An aspartate sits one residue from the C terminus of this target, a putative bacterial inner membrane protein, and the starting antibody Fv meets it with salt bridges from the heavy chain. The structures and effects here are computational: a prediction, not an assay, decides each outcome.

Target: MTTPCFRYQWDAAKALANRRKHGVSFDVAVGVFRDPLALTIADPAHSETEERWITLGVVPETGLLVVVHTWAEWSENEIDVRMISARRASRREQRDYEGGDL

Starting Fv: VH: QVQLVQSGAEVKKPGASVKVSCKASGYTPILSTTHWVRQAPGQGLEWMGRIHVYYNYPKYAPRLQDRVTMTRDTSTSTVYMELSSLRSEDTAVYYCARSDIYGKEYWGQGTTVTVSS VL: DVVMTQSPLSLPVTLGQPASISCKSSQSLLLLGRVNLLNWFQQRPGQSPRRLIYEASKRASGVPDRFSGSGSGTDFTLKISRVEAEDVGVYYCMQDRGAPLTFGQGTRLEIK

Folding the sequences together gives this model.
Amino acid sequence: MTTPCFRYQWDAAKALANRRKHGVSFDVAVGVFRDPLALTIADPAHSETEERWITLGVVPETGLLVVVHTWAEWSENEIDVRMISARRASRREQRDYEGGDL
Amino acid sequence: QVQLVQSGAEVKKPGASVKVSCKASGYTPILSTTHWVRQAPGQGLEWMGRIHVYYNYPKYAPRLQDRVTMTRDTSTSTVYMELSSLRSEDTAVYYCARSDIYGKEYWGQGTTVTVSS
Amino acid sequence: DVVMTQSPLSLPVTLGQPASISCKSSQSLLLLGRVNLLNWFQQRPGQSPRRLIYEASKRASGVPDRFSGSGSGTDFTLKISRVEAEDVGVYYCMQDRGAPLTFGQGTRLEIK
């Protein structure tokens, strides 16, 4: 059985700024990657020098989050994720999530 | 190169079950999903459901949810679809397909299931 | 369920001429104001389907540049700039915006 090894990282100053601005810690926000209903799309508007992704997913007790991150599969079971921003979903984004997997 | 290889053709009687396998060569992707799609003779494509392999988390088409089960075996990189209470209208080619967030998509060769008295 | 409607259902085309297939969805396929989750598939006679276009306009790896997709929201188009003999088959649009995933009825492309 293969068990993936996730390595989460982020800029500490950006994490602090994100928590102050949005009320969401990156430690909590990584929970979106455990939502089997999460929606992930490429973020080409911000991906000129690196691949960035947007994940819309539910974290228990926190709710629906919008997370901007990187995603690098280093080996078959090793994934590096760098957290860039995280915030609660807007009402429109909530509708997008509900329509995507109802 | 990734390849999806499905189990062989099946002939079944009405009321029986069928279990089709789909084996992936190469690796176990984290953000990939395996879908099952069937095609009745001369007809279009019908989505049956999907399973998120890493989470082992199936989602089924409502029309089929009472009769379909999707499972996986990570040790053999194989996904299974089982359809019970077979009817003649279940005669079709059954495809597995895997997609990921990078836009890659791979299809199995198809498995013909014939349901006849 | 999101209903996908293709037109035409039968498309005879002269070799070397352009072809165009329309697909309309009963609901918007736009996710997050950014991405239309609309796909185009080709199924050649006797073969498994093959994805040509994803996210409405992105060409899948290995797909010739004579194939292009466009559209947004509920209206989408697949174009083939110059039809070749190998393009014979059935073309399906499919939405993966929401479950159940749904396909159009198919458009049969033939060389006349």

Binder residues carry HC or LC for heavy or light chain, and unprefixed residues are the target's. Numbering runs sequentially along each chain. Each mutant is built on and compared with the reference, the best design so far.

## Mutant 1: HC Lys59

Taking HC Lys59 to Tyr gives weaker predicted binding than the starting reference. The CDR-H2 lysine forms a salt bridge with Asp101, which a neutral tyrosine cannot do. That loss is a plausible cause, but the mutant cannot be placed reliably on the target.

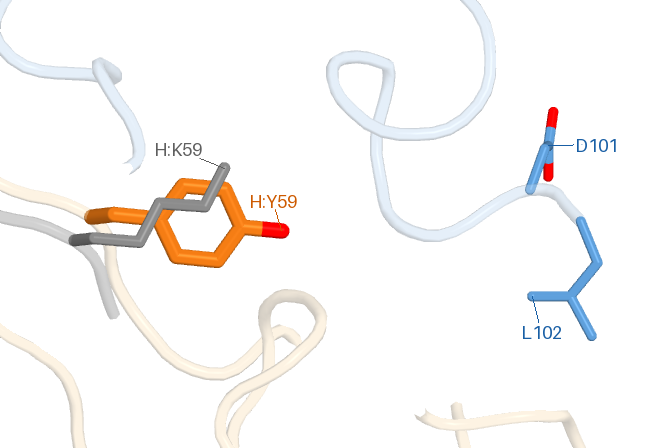
HC Lys59 to Tyr near Asp101 and Leu102, with the old side chain gray, the new one orange and target residues blue. Throughout, dashed lines are the polar contacts of just the one model drawn; the discussion ignores those that don't recur across predictions.

## Mutant 2: HC Leu31

With HC Leu31 to Phe, the binder is predicted to hold the target less tightly. The CDR-H1 leucine rests against Trp71. A rigid ring may fit less well there, though no dependable binding geometry emerges to check this.

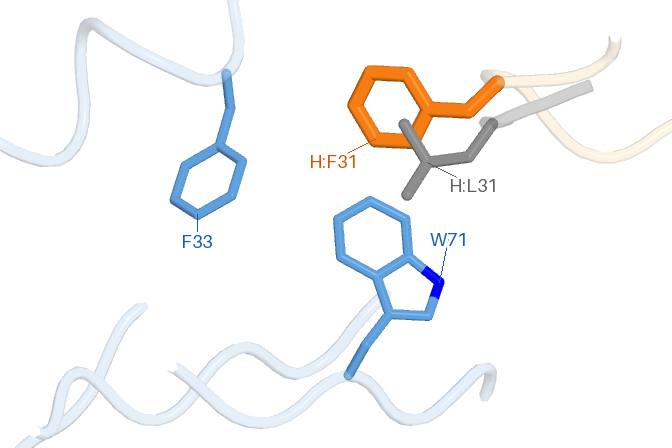
HC Leu31 to Phe beside Phe33 and Trp71.

## Mutant 3: HC Tyr27

With HC Tyr27 to Met, the modelled complex seems more loosely bound. This CDR-H1 tyrosine only grazes Glu76, and the mutant's placement is uncertain, so the contacts do not explain the drop.

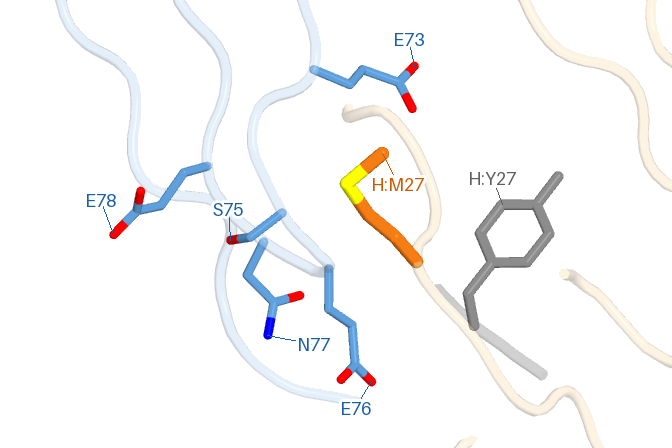
HC Tyr27 to Met near Glu73, Ser75 and Glu76.

## Mutant 4: LC Arg97 and LC Leu101

Combining LC Arg97 to Tyr with LC Leu101 to His gives far stronger predicted binding. In CDR-L3, the arginine packs against Asp96, forms a salt bridge with it and hydrogen-bonds to its backbone. The tyrosine hydrogen-bonds to Asp96 and pairs backbone to backbone with Asp101. The histidine also bonds to the Asp101 backbone, whereas the leucine has no stable partner, and HC His52 gains a bond to the Pro36 backbone.

Securing the target's tail probably helps, though neither substitution can be credited alone. Both carry forward in the new reference.

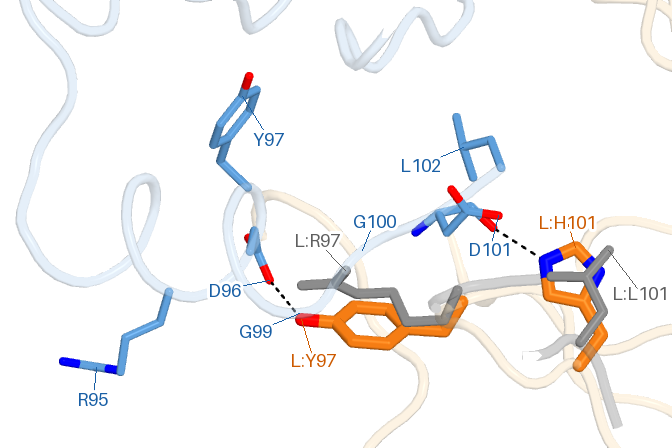
LC Arg97 to Tyr and LC Leu101 to His near target Asp96, Gly100 and Asp101.

## Mutant 5: HC His52

With HC His52 to Lys, the binder is predicted to grip more tightly. This CDR-H2 position trades its hydrogen bond to the Pro36 backbone for one to the Leu102 backbone. A long, positive side chain plausibly suits the acidic end of the target. LC His101 adds a bond to Asp101, while LC Leu31 loses contact with Leu102. The lysine joins the reference.

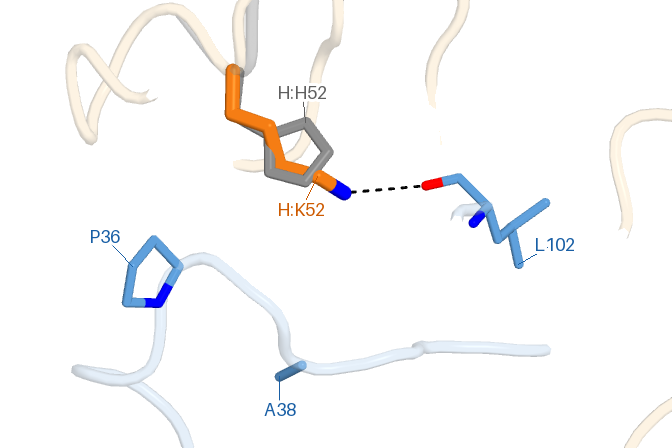
HC His52 to Lys with Pro36, Ala38 and Leu102.

## Mutant 6: LC Asp96

With LC Asp96 to Ser, the modelled complex seems about as tightly bound. Either CDR-L3 residue only brushes Asp101 and Leu102. LC Leu31 regains Leu102 and LC His101 loses a bond to Asp101, with no clear net effect. The reference stays.

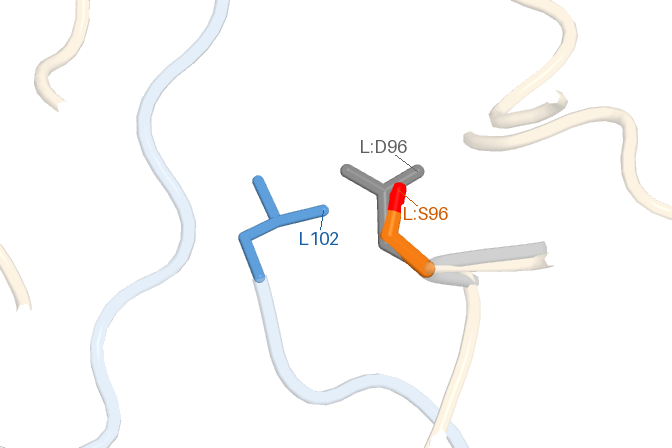
LC Asp96 to Ser near Leu102.

## Mutant 7: HC Pro29 and HC Tyr102

Pairing HC Pro29 to Asn with HC Tyr102 to Met weakens predicted binding. The asparagine hydrogen-bonds to Glu73, which the proline scarcely reaches. In CDR-H3, methionine keeps the tyrosine's contact with Trp53 but lacks its bond to Glu73. HC Ile30 also lets go of Glu73, and HC Lys52 switches from Leu102 to Pro36. These losses may outweigh new packing on Phe6 and Trp71.

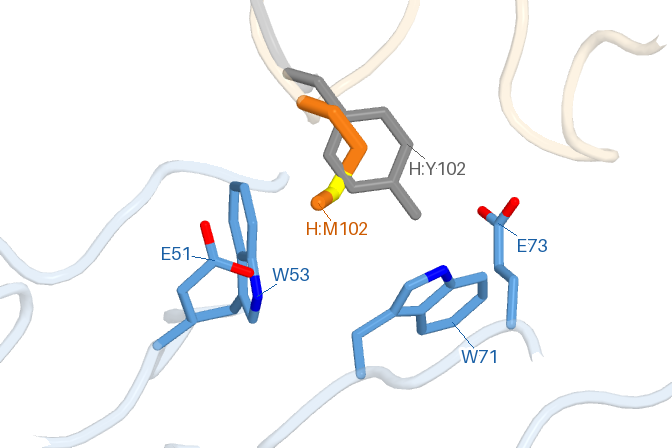
HC Tyr102 to Met among Glu51, Trp53, Trp71 and Glu73.

## Mutant 8: HC Pro29 and HC Tyr55

With HC Pro29 to Glu and HC Tyr55 to Arg, the binder is predicted to bind far less tightly. The glutamate lies against Glu73, bringing like charges together. The CDR-H2 arginine keeps the tyrosine's Phe33 backbone bond and Pro36 contact, and adds a bond to the Asp35 backbone, but no longer packs against Arg34. HC Tyr102 loses its Glu73 bond, and LC Arg34 leaves Ile41. Repulsion at either substituted site could contribute.

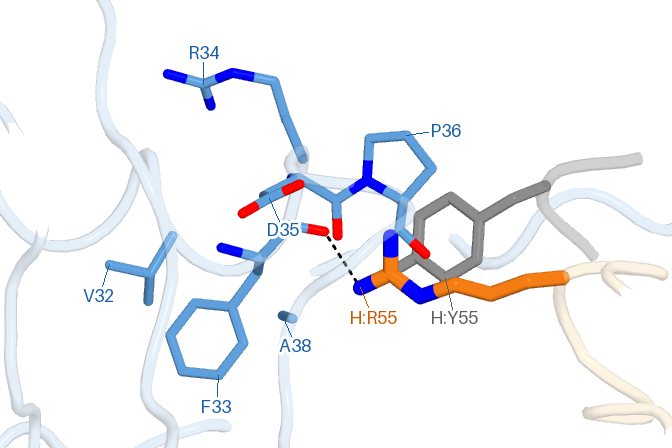
HC Tyr55 to Arg beside target Phe33, Arg34, Asp35 and Pro36.

## Mutant 9: HC Tyr102 and LC Leu31

With HC Tyr102 to Glu and LC Leu31 to Tyr, the modelled complex seems much looser. The new CDR-L1 tyrosine extends the leucine's Asp96 contact to Leu39, Ile41 and Leu102. The glutamate still meets Trp53, but the Glu73 bond is gone, and HC Lys52 leaves Leu102 for Pro36 and Ala38. An acid near Glu73, or a bulky ring beside the tail, may cost more than the added packing returns.

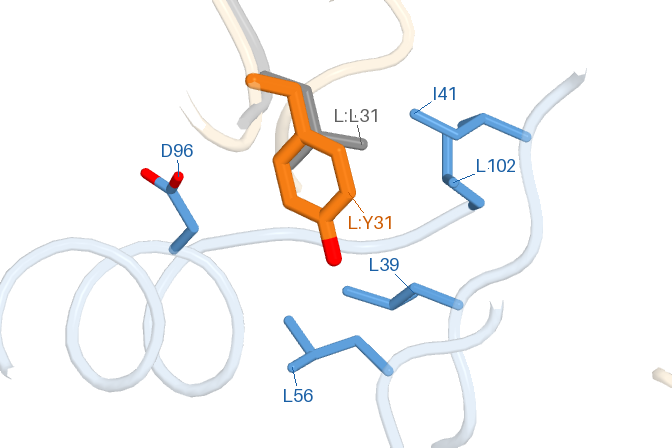
LC Leu31 to Tyr among target Leu39, Ile41, Asp96 and Leu102.

## Mutant 10: LC Leu32

Changing LC Leu32 to His gives far weaker predicted binding. This CDR-L1 leucine nestles against Ile41, Glu93 and Asp96, with its backbone bonded to Asp96. A polar ring probably replaces that aliphatic packing poorly, although the mutant has no trustworthy bound structure.

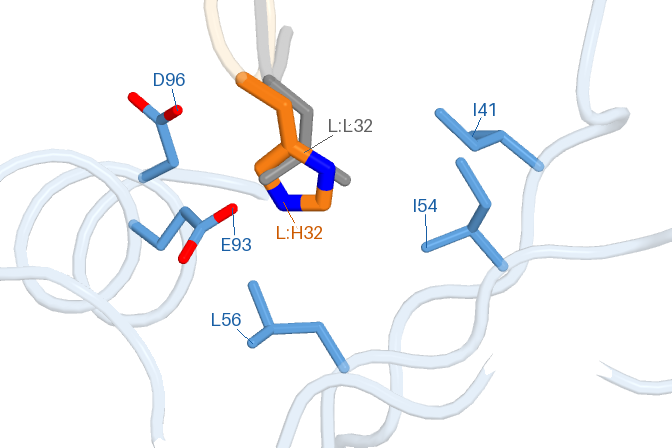
LC Leu32 to His near target Ile41, Leu56, Glu93 and Asp96.

## Mutant 11: HC Leu31 and HC Lys59

With HC Leu31 to Trp and HC Lys59 to Asp, the binder is expected to bind much less tightly. Tryptophan keeps the leucine's Thr40 and Trp71 contacts and adds Phe33 and His69. The lysine only skims Asp101 in this reference, but aspartate puts a negative charge close to it. Repulsion is a likely contributor, and the larger ring may also hurt, as phenylalanine does.

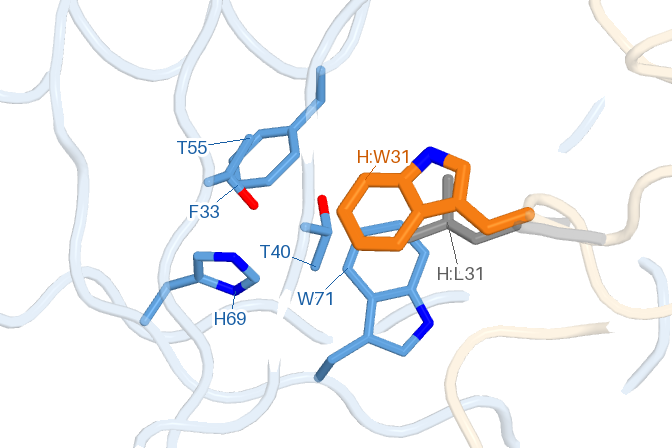
HC Leu31 to Trp among Phe33, Thr40, His69 and Trp71.

## Mutant 12: HC Gly103

With HC Gly103 to Gln, the computed complex seems about as tight as before. Neither residue engages the target consistently from this CDR-H3 position, which probably explains the tolerance. HC Tyr55 picks up Asp35, but the reference keeps glycine.

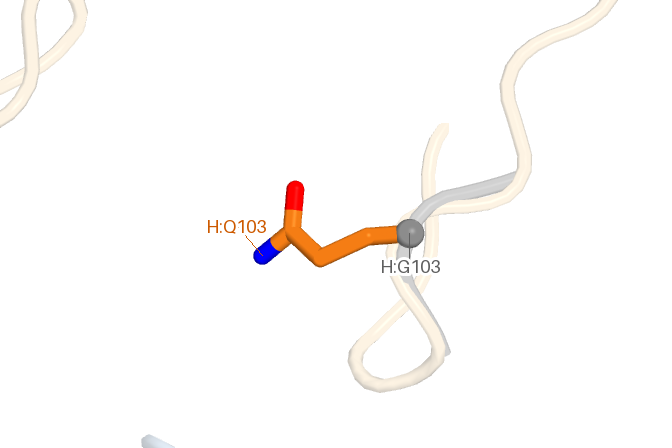
HC Gly103 to Gln, with no target residue near enough to draw.

## Mutant 13: LC Leu32 and LC Gly98

Together, LC Leu32 to Arg and LC Gly98 to Asn weaken predicted binding greatly. A charged side chain replaces the leucine against Ile41, while the glycine has only glancing contact with Gly99, Gly100 and Asp101. The new contacts are uncertain. Losing the leucine would fit the histidine result, but the asparagine may share the blame.

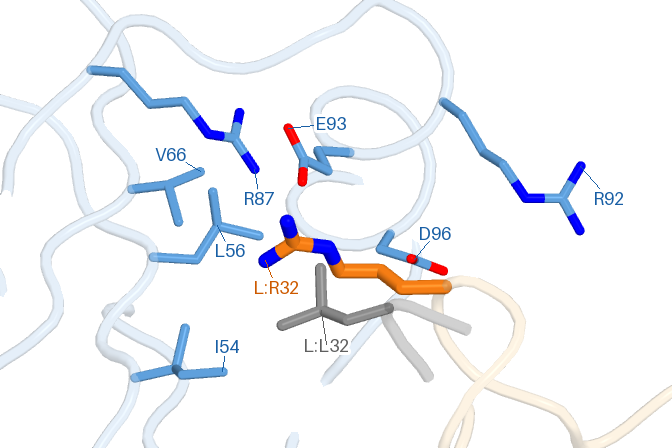
LC Leu32 to Arg, laid onto the earlier design's pose, near target Ile54, Leu56, Glu93 and Asp96.

## Mutant 14: LC Tyr97

With LC Tyr97 to Gln, the binder is predicted to bind about as tightly. The bond to Asp96 disappears while the backbone pairing with Asp101 survives, suggesting the ring is dispensable. LC His101 trades its bond to the Asp101 backbone for packing, and HC Tyr54 loses Phe6. The reference is unchanged.

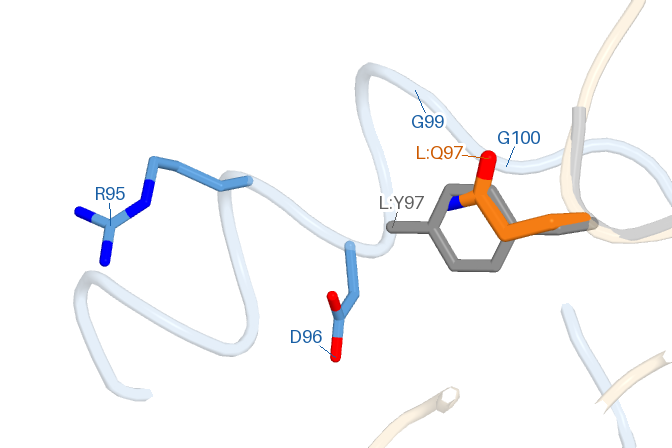
LC Tyr97 to Gln beside target Arg95, Asp96, Gly99 and Gly100.

## Mutant 15: HC Arg50 and HC Lys52

With HC Arg50 to Tyr and HC Lys52 to Met, the modelled complex seems far more loosely bound. The arginine's salt bridge to Asp101 becomes a hydrogen bond, and methionine gives up the Leu102 bond, merely grazing Pro36. Light-chain packing on Asp96, Asp101 and Leu102 also slips. Removing both positive charges probably loosens the acidic tail.

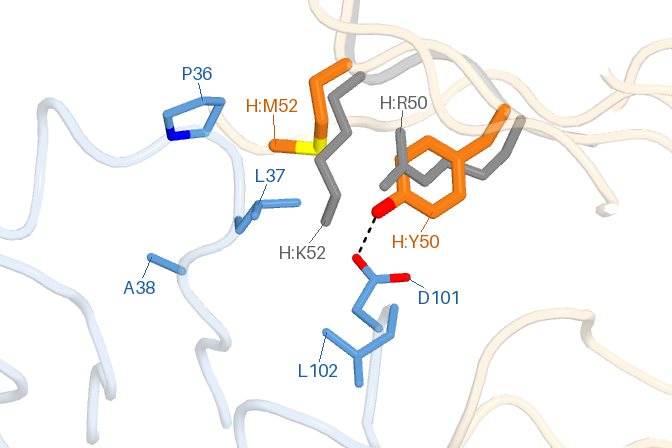
HC Arg50 to Tyr and HC Lys52 to Met near Pro36, Asp101 and Leu102.

## Mutant 16: LC Val35

Trimming LC Val35 to Ala leaves predicted binding about level with the reference. The smaller CDR-L1 side chain still reaches Ile41, which seems sufficient, even though LC His101 loses a bond to Asp101. Valine stays.

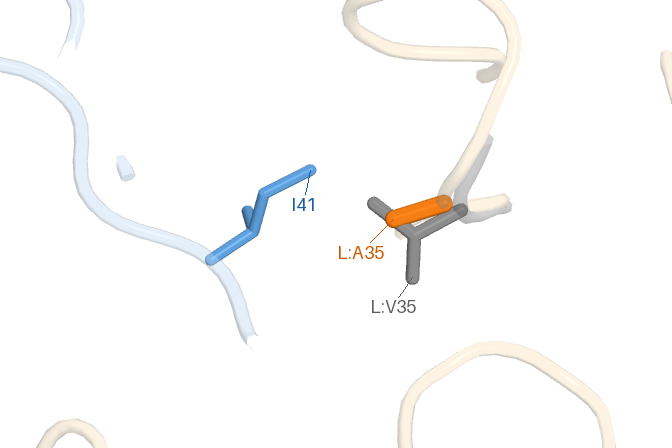
LC Val35 to Ala beside Ile41.

## Mutant 17: HC Tyr57

With HC Tyr57 to Asn, the binder is expected to hold on about as tightly. This CDR-H2 position keeps Pro36 but loses target Leu37. New contacts from HC Tyr27 to Ser75 and HC Tyr55 to Asp35 may compensate. The substitution is not carried forward.

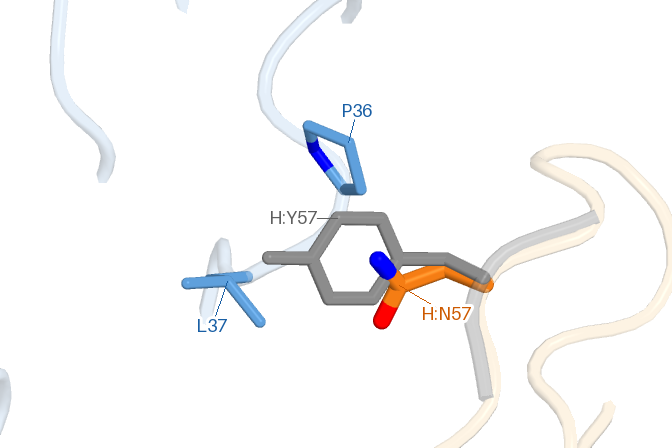
HC Tyr57 to Asn beside target Pro36 and Leu37.

## Mutant 18: HC Ile101 and HC Tyr102

With HC Ile101 to Pro and HC Tyr102 to Asp, the computed complex seems looser. The original CDR-H3 pair covers Thr40 and Trp53 and bonds to Glu73. Proline hardly reaches Trp53, aspartate finds no lasting partner, and HC Lys52 loses its Leu102 bond. Uncovering this patch is a likely cause, though the two effects cannot be separated.

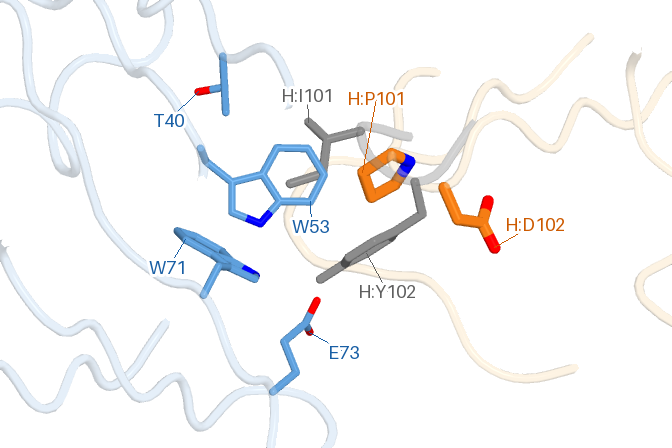
HC Ile101 to Pro and HC Tyr102 to Asp near Thr40, Trp53, Trp71 and Glu73.

## What the target wants

The best design overall is mutant 5, carrying LC Arg97 to Tyr, LC Leu101 to His and HC His52 to Lys. Its interface is confidently modelled, and its predicted binding is far stronger than the start's.

Final Fv: VH: QVQLVQSGAEVKKPGASVKVSCKASGYTPILSTTHWVRQAPGQGLEWMGRIKVYYNYPKYAPRLQDRVTMTRDTSTSTVYMELSSLRSEDTAVYYCARSDIYGKEYWGQGTTVTVSS VL: DVVMTQSPLSLPVTLGQPASISCKSSQSLLLLGRVNLLNWFQQRPGQSPRRLIYEASKRASGVPDRFSGSGSGTDFTLKISRVEAEDVGVYYCMQDYGAPHTFGQGTRLEIK

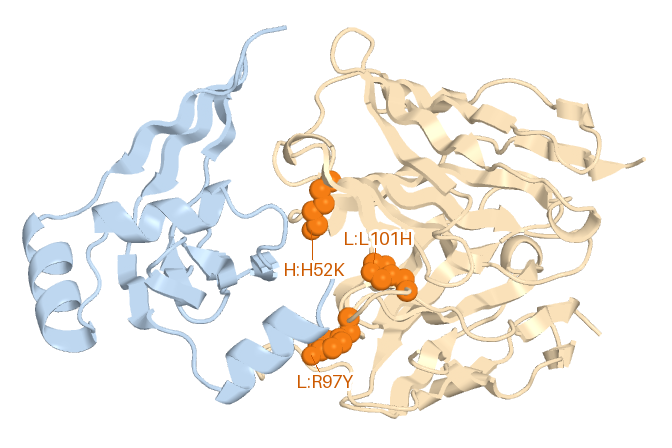
The whole final complex, with the target pale blue, the binder pale orange and side chains that differ from the start as orange spheres.

The predictions favor a binder that holds the acidic tail with positive charge and backbone hydrogen bonds: HC Arg50 on Asp101, HC Lys52 on Leu102, and LC His101 alongside Tyr or Gln at LC position 97. They also favor aliphatic packing from LC Leu32 on Ile41 and HC Leu31 on Trp71, with HC Ile101 and HC Tyr102 together covering Trp53 and bonding to Glu73. HC Tyr27 and HC Lys59 look worth keeping, as does HC Tyr55, on the weaker evidence of a paired change.

HC positions 57 and 103 and LC positions 35 and 96 tolerate the substitutions tried. The predictions argue against polar or charged replacements for LC Leu32, aromatic rings at HC position 31 and, judging from double mutants, new acids near Glu73 or Asp101.